Fitting a nanobody to a bacterial thioredoxin domain

An arginine projected from a helix of the target, a bacterial thioredoxin domain-containing protein, placing a positive charge in the middle of a site formed by that helix and a neighboring strand. A nanobody directed at this site was varied one mutation at a time, and each variant was compared with the best design so far, called the reference. All structures and outcomes came from calculation rather than experiment.

Target sequence: MVRIDFFTKKDAEYSDYMRYIITNTLQEYGGEVTLNQIPENKATEEEISRYGIEVYPTIIVSGDNMDGFEKLEGMTRKADLINVMSMYDKK

Starting nanobody sequence: QVQLQESGGGLVQAGGSLRLSCAASERLDDDYLVGWFRQAPGREREFLAQIFWDDGSAYYAESVKDRTTISRDNAKNTVYLEMNNLNADDTGIYFCAALKINGRLPGDPWKYWGQGTQVTVSS

Backbone model:
Amino acid sequence: MVRIDFFTKKDAEYSDYMRYIITNTLQEYGGEVTLNQIPENKATEEEISRYGIEVYPTIIVSGDNMDGFEKLEGMTRKADLINVMSMYDKK
Amino acid sequence: QVQLQESGGGLVQAGGSLRLSCAASERLDDDYLVGWFRQAPGREREFLAQIFWDDGSAYYAESVKDRTTISRDNAKNTVYLEMNNLNADDTGIYFCAALKINGRLPGDPWKYWGQGTQVTVSS
Repeated sequence: MVRIDFFTKKDAEYSDYMRYIITNTLQEYGGEVTLNQIPENKATEEEISRYGIEVYPTIIVSGDNMDGFEKLEGMTRKADLINVMSMYDKK
Repeated sequence: QVQLQESGGGLVQAGGSLRLSCAASERLDDDYLVGWFRQAPGREREFLAQIFWDDGSAYYAESVKDRTTISRDNAKNTVYLEMNNLNADDTGIYFCAALKINGRLPGDPWKYWGQGTQVTVSS
């Protein structure tokens, strides 16, 4: 199952746009996903270190029981997000 | 279980404004997004705007952003949609919807939907 971790920061440019890209993409994707929005002040040191979070907003796409992740930093196109999600959609 | 109820629809003159309300049955927490959609006869449902409940920040569809405002009132547990300069193409059923941004989301992430309110724009 696809997992999306959306790392945000207060007043970061494009946060509302990227939140919309996520919701709009999920409607088109049509599959079940796990979505977590993680504000900077609530991100753990492990998450930041594991993913190398340096830019906000950042989207991390991964899959349950799968190795690896894809990182999409800042402004991301819907098509790029769908494409990355398909890499982790295993049945 | 969140229930949503839209109000404020009806007949509006071309060039006029609509002001819709979406009341939630229980207090929304910081993890909610609330969106407004509409469906015109013979067309697919169209996204208009969404608001993040935590900070009130919003995103608007490009086609309506110059004449549309979404807002929320924490005390009344209500989201509002205002749209100005209406024309016949704005006729349709307007829906509010909510999703909790943290958790498992089904194929359509908008889990909770109101029943809709009809807006009819006369010339």

Residues were numbered sequentially along each chain, not by an antibody scheme. The nanobody's CDR2 faced the target helix around Asp16, Arg19 and Tyr20. Its CDR3 made backbone hydrogen bonds to the strand from Val33 to Gln37 and also reached the helix at Gln27.

The first mutation was Pro109 to Ile, in CDR3, where the proline rested against the target's Leu26 and Gln27. The variant underperformed in silico, and the starting design remained the reference. Isoleucine added contact with Thr23 and a backbone hydrogen bond to Gln27, while the binder's Asp54 and Asp55 formed salt bridges with Arg19. However, the binder's Leu33 and Ile101 lost Arg19 and its Phe52 lost Gln37, which may have outweighed those gains.

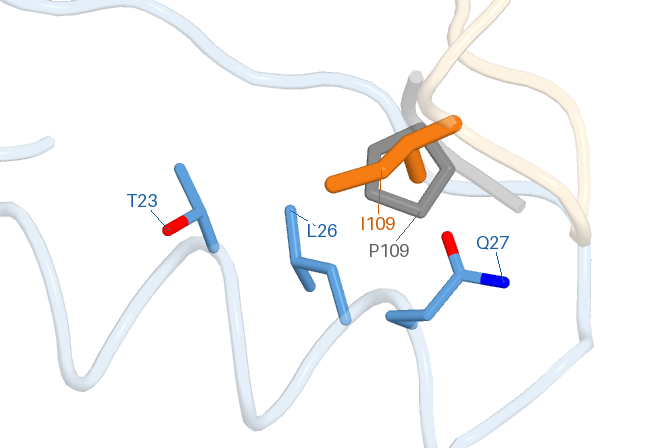
Pro109 to Ile beside Thr23, Leu26 and Gln27, with the old side chain in gray, the new one in orange and target residues in blue. Dashes in these pictures mark polar contacts in a single prediction; the text follows the consensus of the predictions, so the two can differ.

In CDR2, Ser57 was changed to Gly, removing a hydroxyl that hydrogen-bonded to the target's Asp16. This variant outperformed the reference in silico and replaced it. Glycine scarcely reached Asp16, and the binder's Asp55 came close to that like charge, so the contacts did not explain the gain. Added backbone freedom may have helped the loop settle.

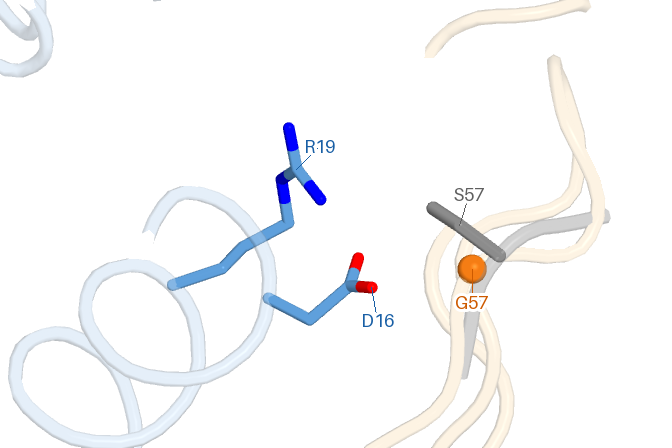
Ser57 to Gly, with target Asp16 and Arg19.

With Gly57 in place, Gly103 in CDR3 was changed to Pro. The glycine shared a backbone hydrogen bond with the target's Leu35. The variant underperformed severely in silico, and its position on the target became uncertain. Proline lacks an amide hydrogen and restricts the backbone, either of which could have disrupted pairing with the strand.

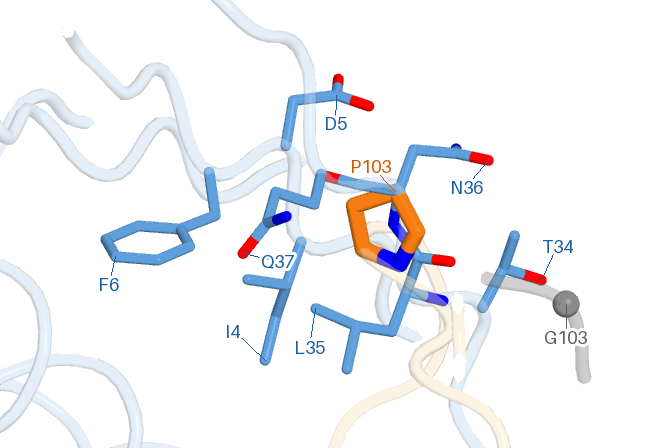
Gly103 to Pro, overlaid on the earlier pose, with the target strand from Thr34 to Gln37.

Asp108 of CDR3, which hydrogen-bonded to the target's Gln27, was mutated to Gln. The result underperformed in silico. Glutamine made little contact with Gln27, suggesting that the shorter, charged aspartate was better placed to accept the bond.

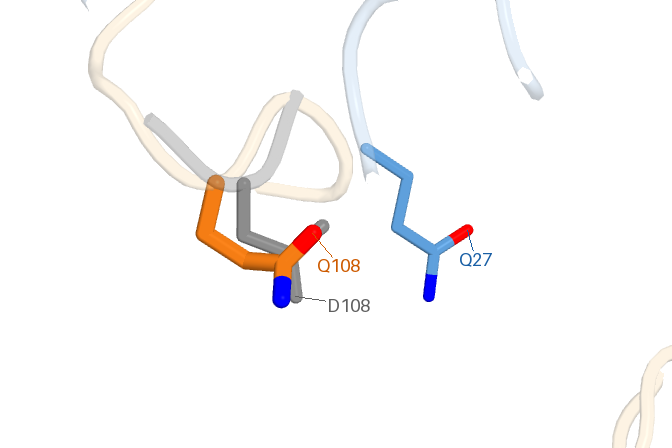
Asp108 to Gln, with target Gln27.

Its neighbor Gly107 only grazed the target around Leu26, Gln27 and the loop from Gly30 to Glu32. Changing Gly107 to Val left performance in silico about level, and the reference stood. Valine leaned on Gly30 and Gly31, but losses elsewhere, including the bond from Asp108 to Gln27, may have cancelled the benefit.

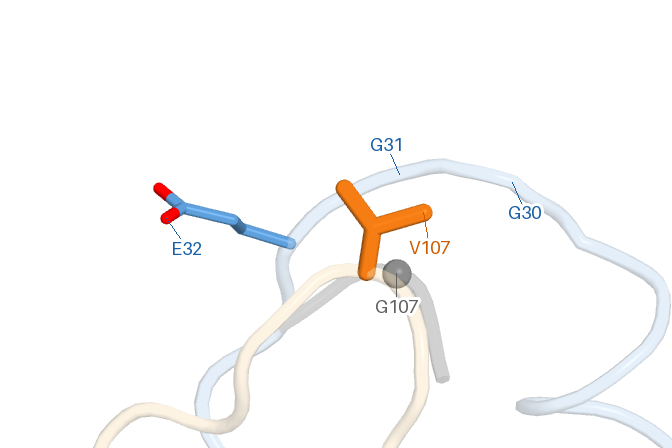
Gly107 to Val, with target Gly30, Gly31 and Glu32.

Gly103 to Tyr placed an aromatic ring where the binder's backbone bonded to the target's Leu35. In silico, the variant underperformed by a wide margin, and no reliable complex emerged. Tyrosine retains an amide hydrogen, so the two results at this position together pointed to a need for glycine's small size or flexibility.

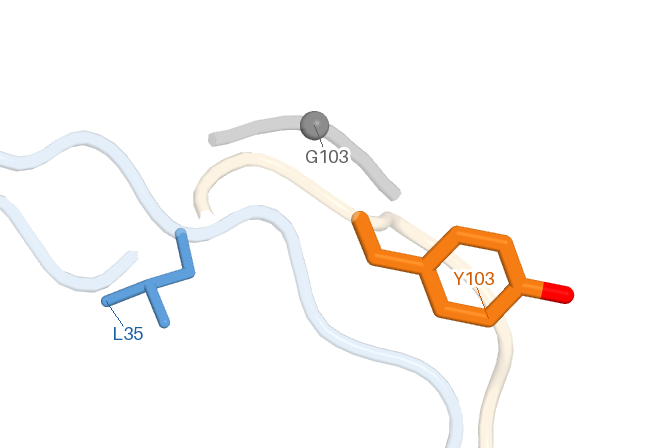
Gly103 to Tyr, overlaid on the earlier pose, with target Leu35.

Gln50 in CDR2 lay against the target's Tyr20 and hydrogen-bonded to Thr23. Mutating Gln50 to Gly gave a variant that greatly underperformed in silico. It could not be placed with confidence, plausibly because deleting the side chain removed both interactions with the helix.

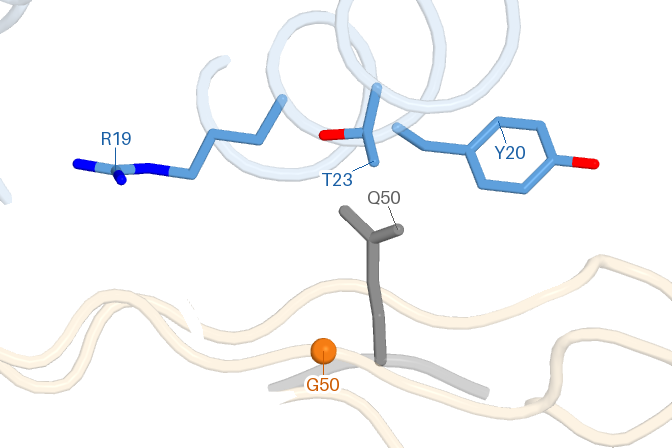
Gln50 to Gly, with target Arg19, Tyr20 and Thr23.

Ile101 to Glu altered a CDR3 residue that nestled among the target's Arg19, Leu35 and Gln37. This variant underperformed heavily in silico and found no dependable binding orientation. Although glutamate can pair with arginine, burying its charge beside Leu35 was probably too costly.

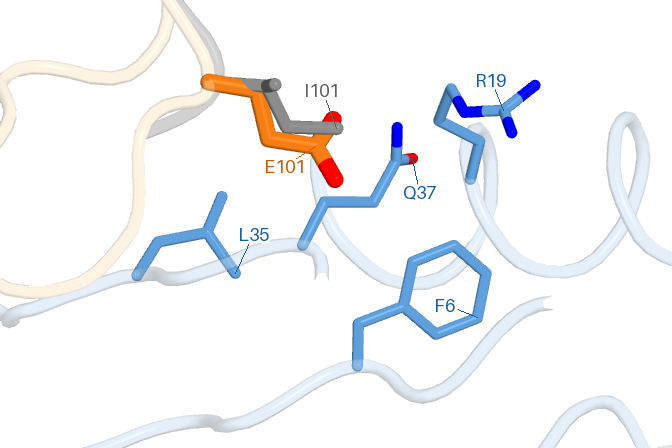
Ile101 to Glu, overlaid on the earlier pose, with target Phe6, Arg19, Leu35 and Gln37.

Gln50 to Ile exchanged the polar partner of the target's Tyr20 and Thr23 for a branched hydrocarbon. The variant underperformed sharply in silico, with no trustworthy placement. Isoleucine offered bulk but could not hydrogen-bond to Thr23, so filling the space was apparently insufficient.

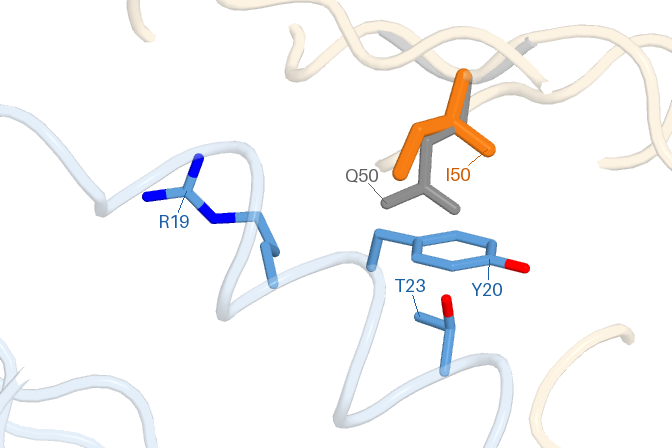
Gln50 to Ile, overlaid on the earlier pose, with target Arg19, Tyr20 and Thr23.

Gln50 to Glu put a charged side chain of nearly the same shape against Tyr20 and Thr23. It too underperformed greatly in silico. Both contacts survived and only the binder's Ile101 lost touch with Arg19, which hardly accounted for so large a drop. A partly buried charge may have been responsible, implying that this position needed a polar but neutral group.

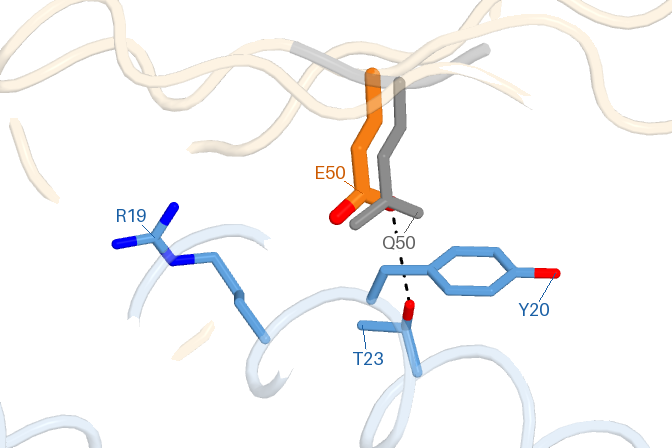
Gln50 to Glu, with target Arg19, Tyr20 and Thr23.

Phe52 in CDR2 spanned the target's Arg19 and Gln37. The mutation Phe52 to Val underperformed in silico. Valine still touched Arg19 but fell short of Gln37, and two CDR3 contacts with the target also disappeared. Losing the link between helix and strand was a likely cause.

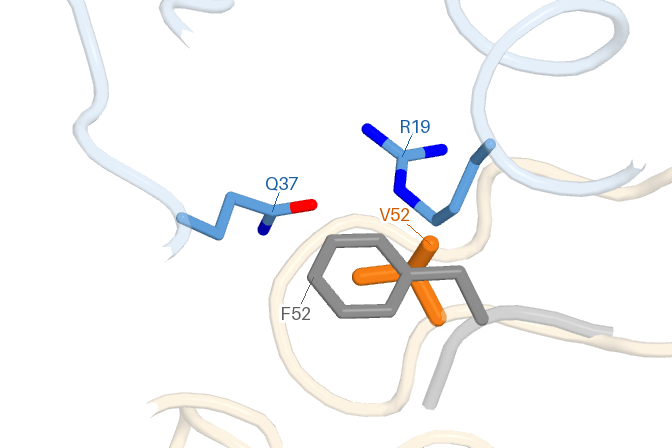
Phe52 to Val, with target Arg19 and Gln37.

Phe52 to Asn replaced the same ring between Arg19 and Gln37 with a small amide. This variant roughly matched the reference in silico and was not adopted. Asparagine kept contact with Arg19 and hydrogen-bonded to Gln37. Although CDR3 shed some contacts, reaching both target residues seemed to matter more than being aromatic.

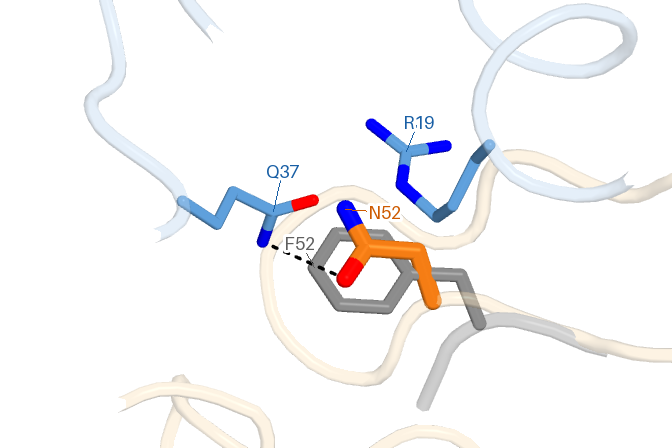
Phe52 to Asn, with target Arg19 and Gln37.

Ile101 to Tyr enlarged the binder side chain that met Arg19, Leu35 and Gln37. The variant underperformed in silico. Tyrosine kept those partners and added the target's Phe6 and Thr23, and CDR2 gained polar contacts, but the binder's Leu33 lost Arg19 and its Asp108 lost the bond to Gln27. The ring may have been too large to fit without displacing its neighbors.

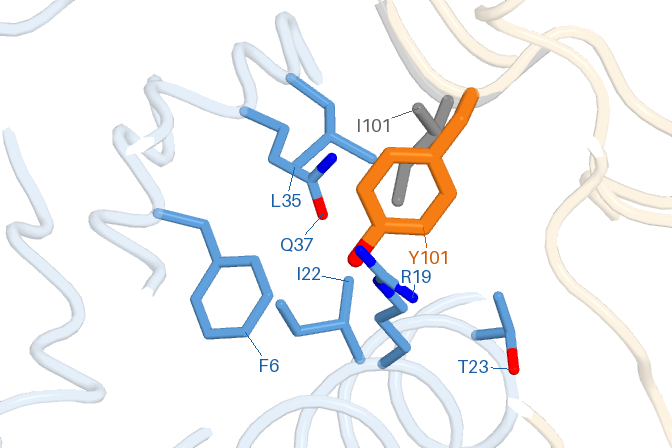
Ile101 to Tyr, with target Phe6, Arg19, Ile22, Thr23, Leu35 and Gln37.

In CDR1, Leu33, which rested on the target's Arg19, was changed to Glu. The reference outperformed this variant in silico. Glutamate formed a salt bridge with Arg19, as did the binder's Asp54 and Asp55, but Gln50 came away from Tyr20 and Ile101 from Arg19. Three acids around one arginine may have been a poor trade for that packing.

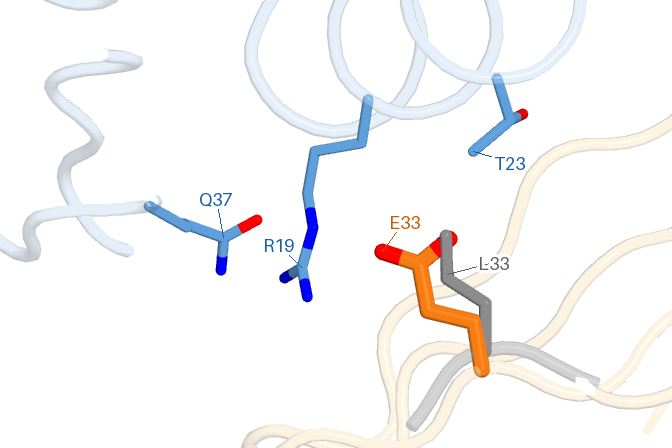
Leu33 to Glu, with target Arg19, Thr23 and Gln37.

Tyr59 in CDR2 covered the target's Asp16, Tyr17 and Tyr20. With Tyr59 mutated to Asn, the design underperformed drastically in silico, and its docking became doubtful. Asparagine was presumably too small to replace a broad ring lying against this aromatic patch.

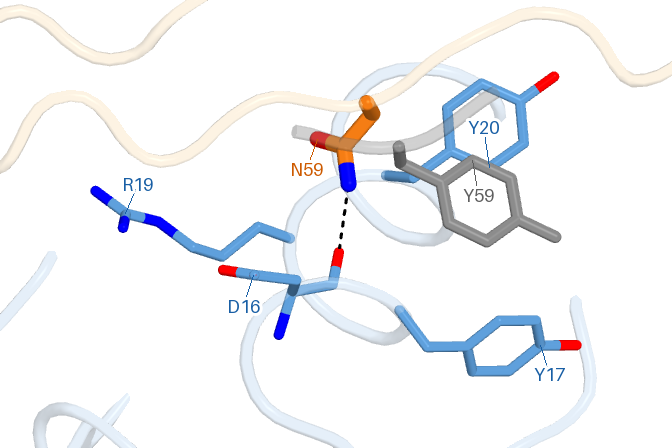
Tyr59 to Asn, with target Asp16, Tyr17, Arg19 and Tyr20.

Asn102 to Ile changed a CDR3 residue that touched the target's Asn36 and Gln37 and hydrogen-bonded to the backbone of the latter. The variant underperformed steeply in silico. Isoleucine merely brushed Leu35 and Asn36, probably because a nonpolar side chain could not engage the exposed backbone of the strand.

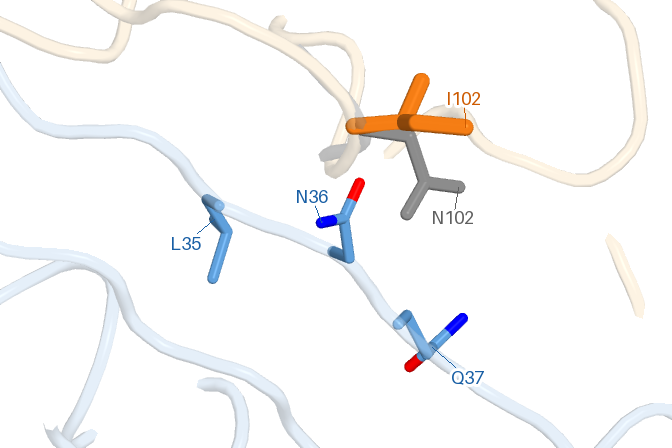
Asn102 to Ile, with target Leu35, Asn36 and Gln37.

Pro109 to Ile was then made in the Gly57 reference, where proline still sat against the target's Leu26 and Gln27. The variant outperformed in silico and became the reference. As before, isoleucine added Thr23 and a backbone bond to Gln27, and Asp54 and Asp55 paired with Arg19 while Leu33 and Ile101 lost it. This time, Phe52 kept the target's Gln37, Asp54 hydrogen-bonded to it, and Asp55 moved away from Asp16. Only residue 57 distinguished the two backgrounds, so glycine may have let CDR2 accommodate the rearrangement.

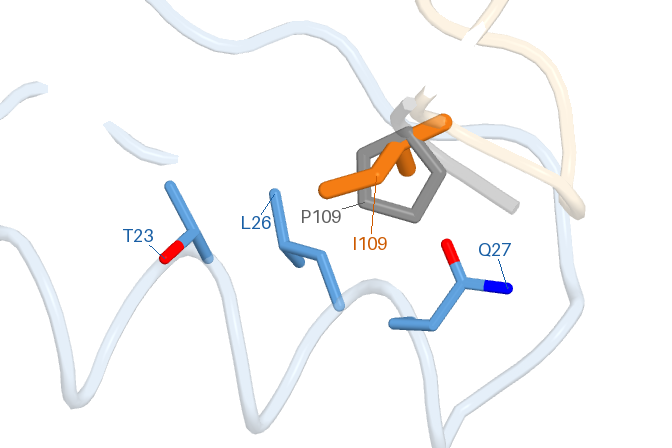
Pro109 to Ile, with target Thr23, Leu26 and Gln27.

In that reference, Phe52 to Asp placed an acid where the ring contacted the target's Arg19 and Gln37. The two designs performed about equally in silico, and phenylalanine was retained. Aspartate formed a salt bridge with Arg19 and a hydrogen bond with Gln37, but the binder's Asp54 lost those same interactions. One acid seemed simply to have taken over from another.

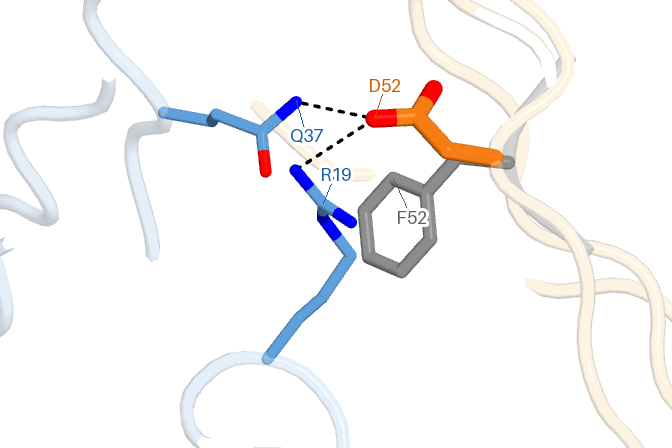
Phe52 to Asp, with target Arg19 and Gln37.

The best design overall carried Ser57 to Gly and Pro109 to Ile. It outperformed the starting nanobody in silico by a large margin, and its interface was predicted with confidence.

Final nanobody sequence: QVQLQESGGGLVQAGGSLRLSCAASERLDDDYLVGWFRQAPGREREFLAQIFWDDGGAYYAESVKDRTTISRDNAKNTVYLEMNNLNADDTGIYFCAALKINGRLPGDIWKYWGQGTQVTVSS

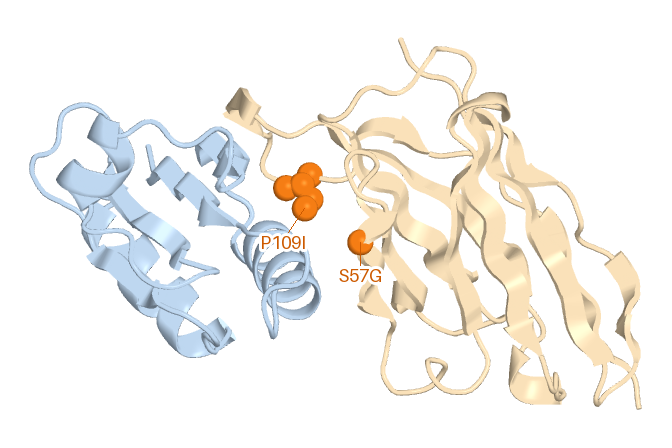
The final complex, with the target in pale blue, the binder in pale orange and side chains differing from the start as orange spheres.

The predictions favored a binder that held both the helix and the strand. On the helix, they called for a broad ring at binder position 59 over Tyr17 and Tyr20, a neutral glutamine at 50 for Thr23, and aspartate at 108 for Gln27. Along the strand, they favored a medium-sized hydrophobic residue at 101, asparagine at 102 and glycine at 103, preserving the backbone bonds. Position 52 accepted aromatic or polar side chains that reached both Arg19 and Gln37, and isoleucine at 109 helped only alongside glycine at 57. The changes to avoid were acids at 50 or 101, larger residues at 101 or 103, and an extra salt bridge to Arg19 bought at the expense of packing.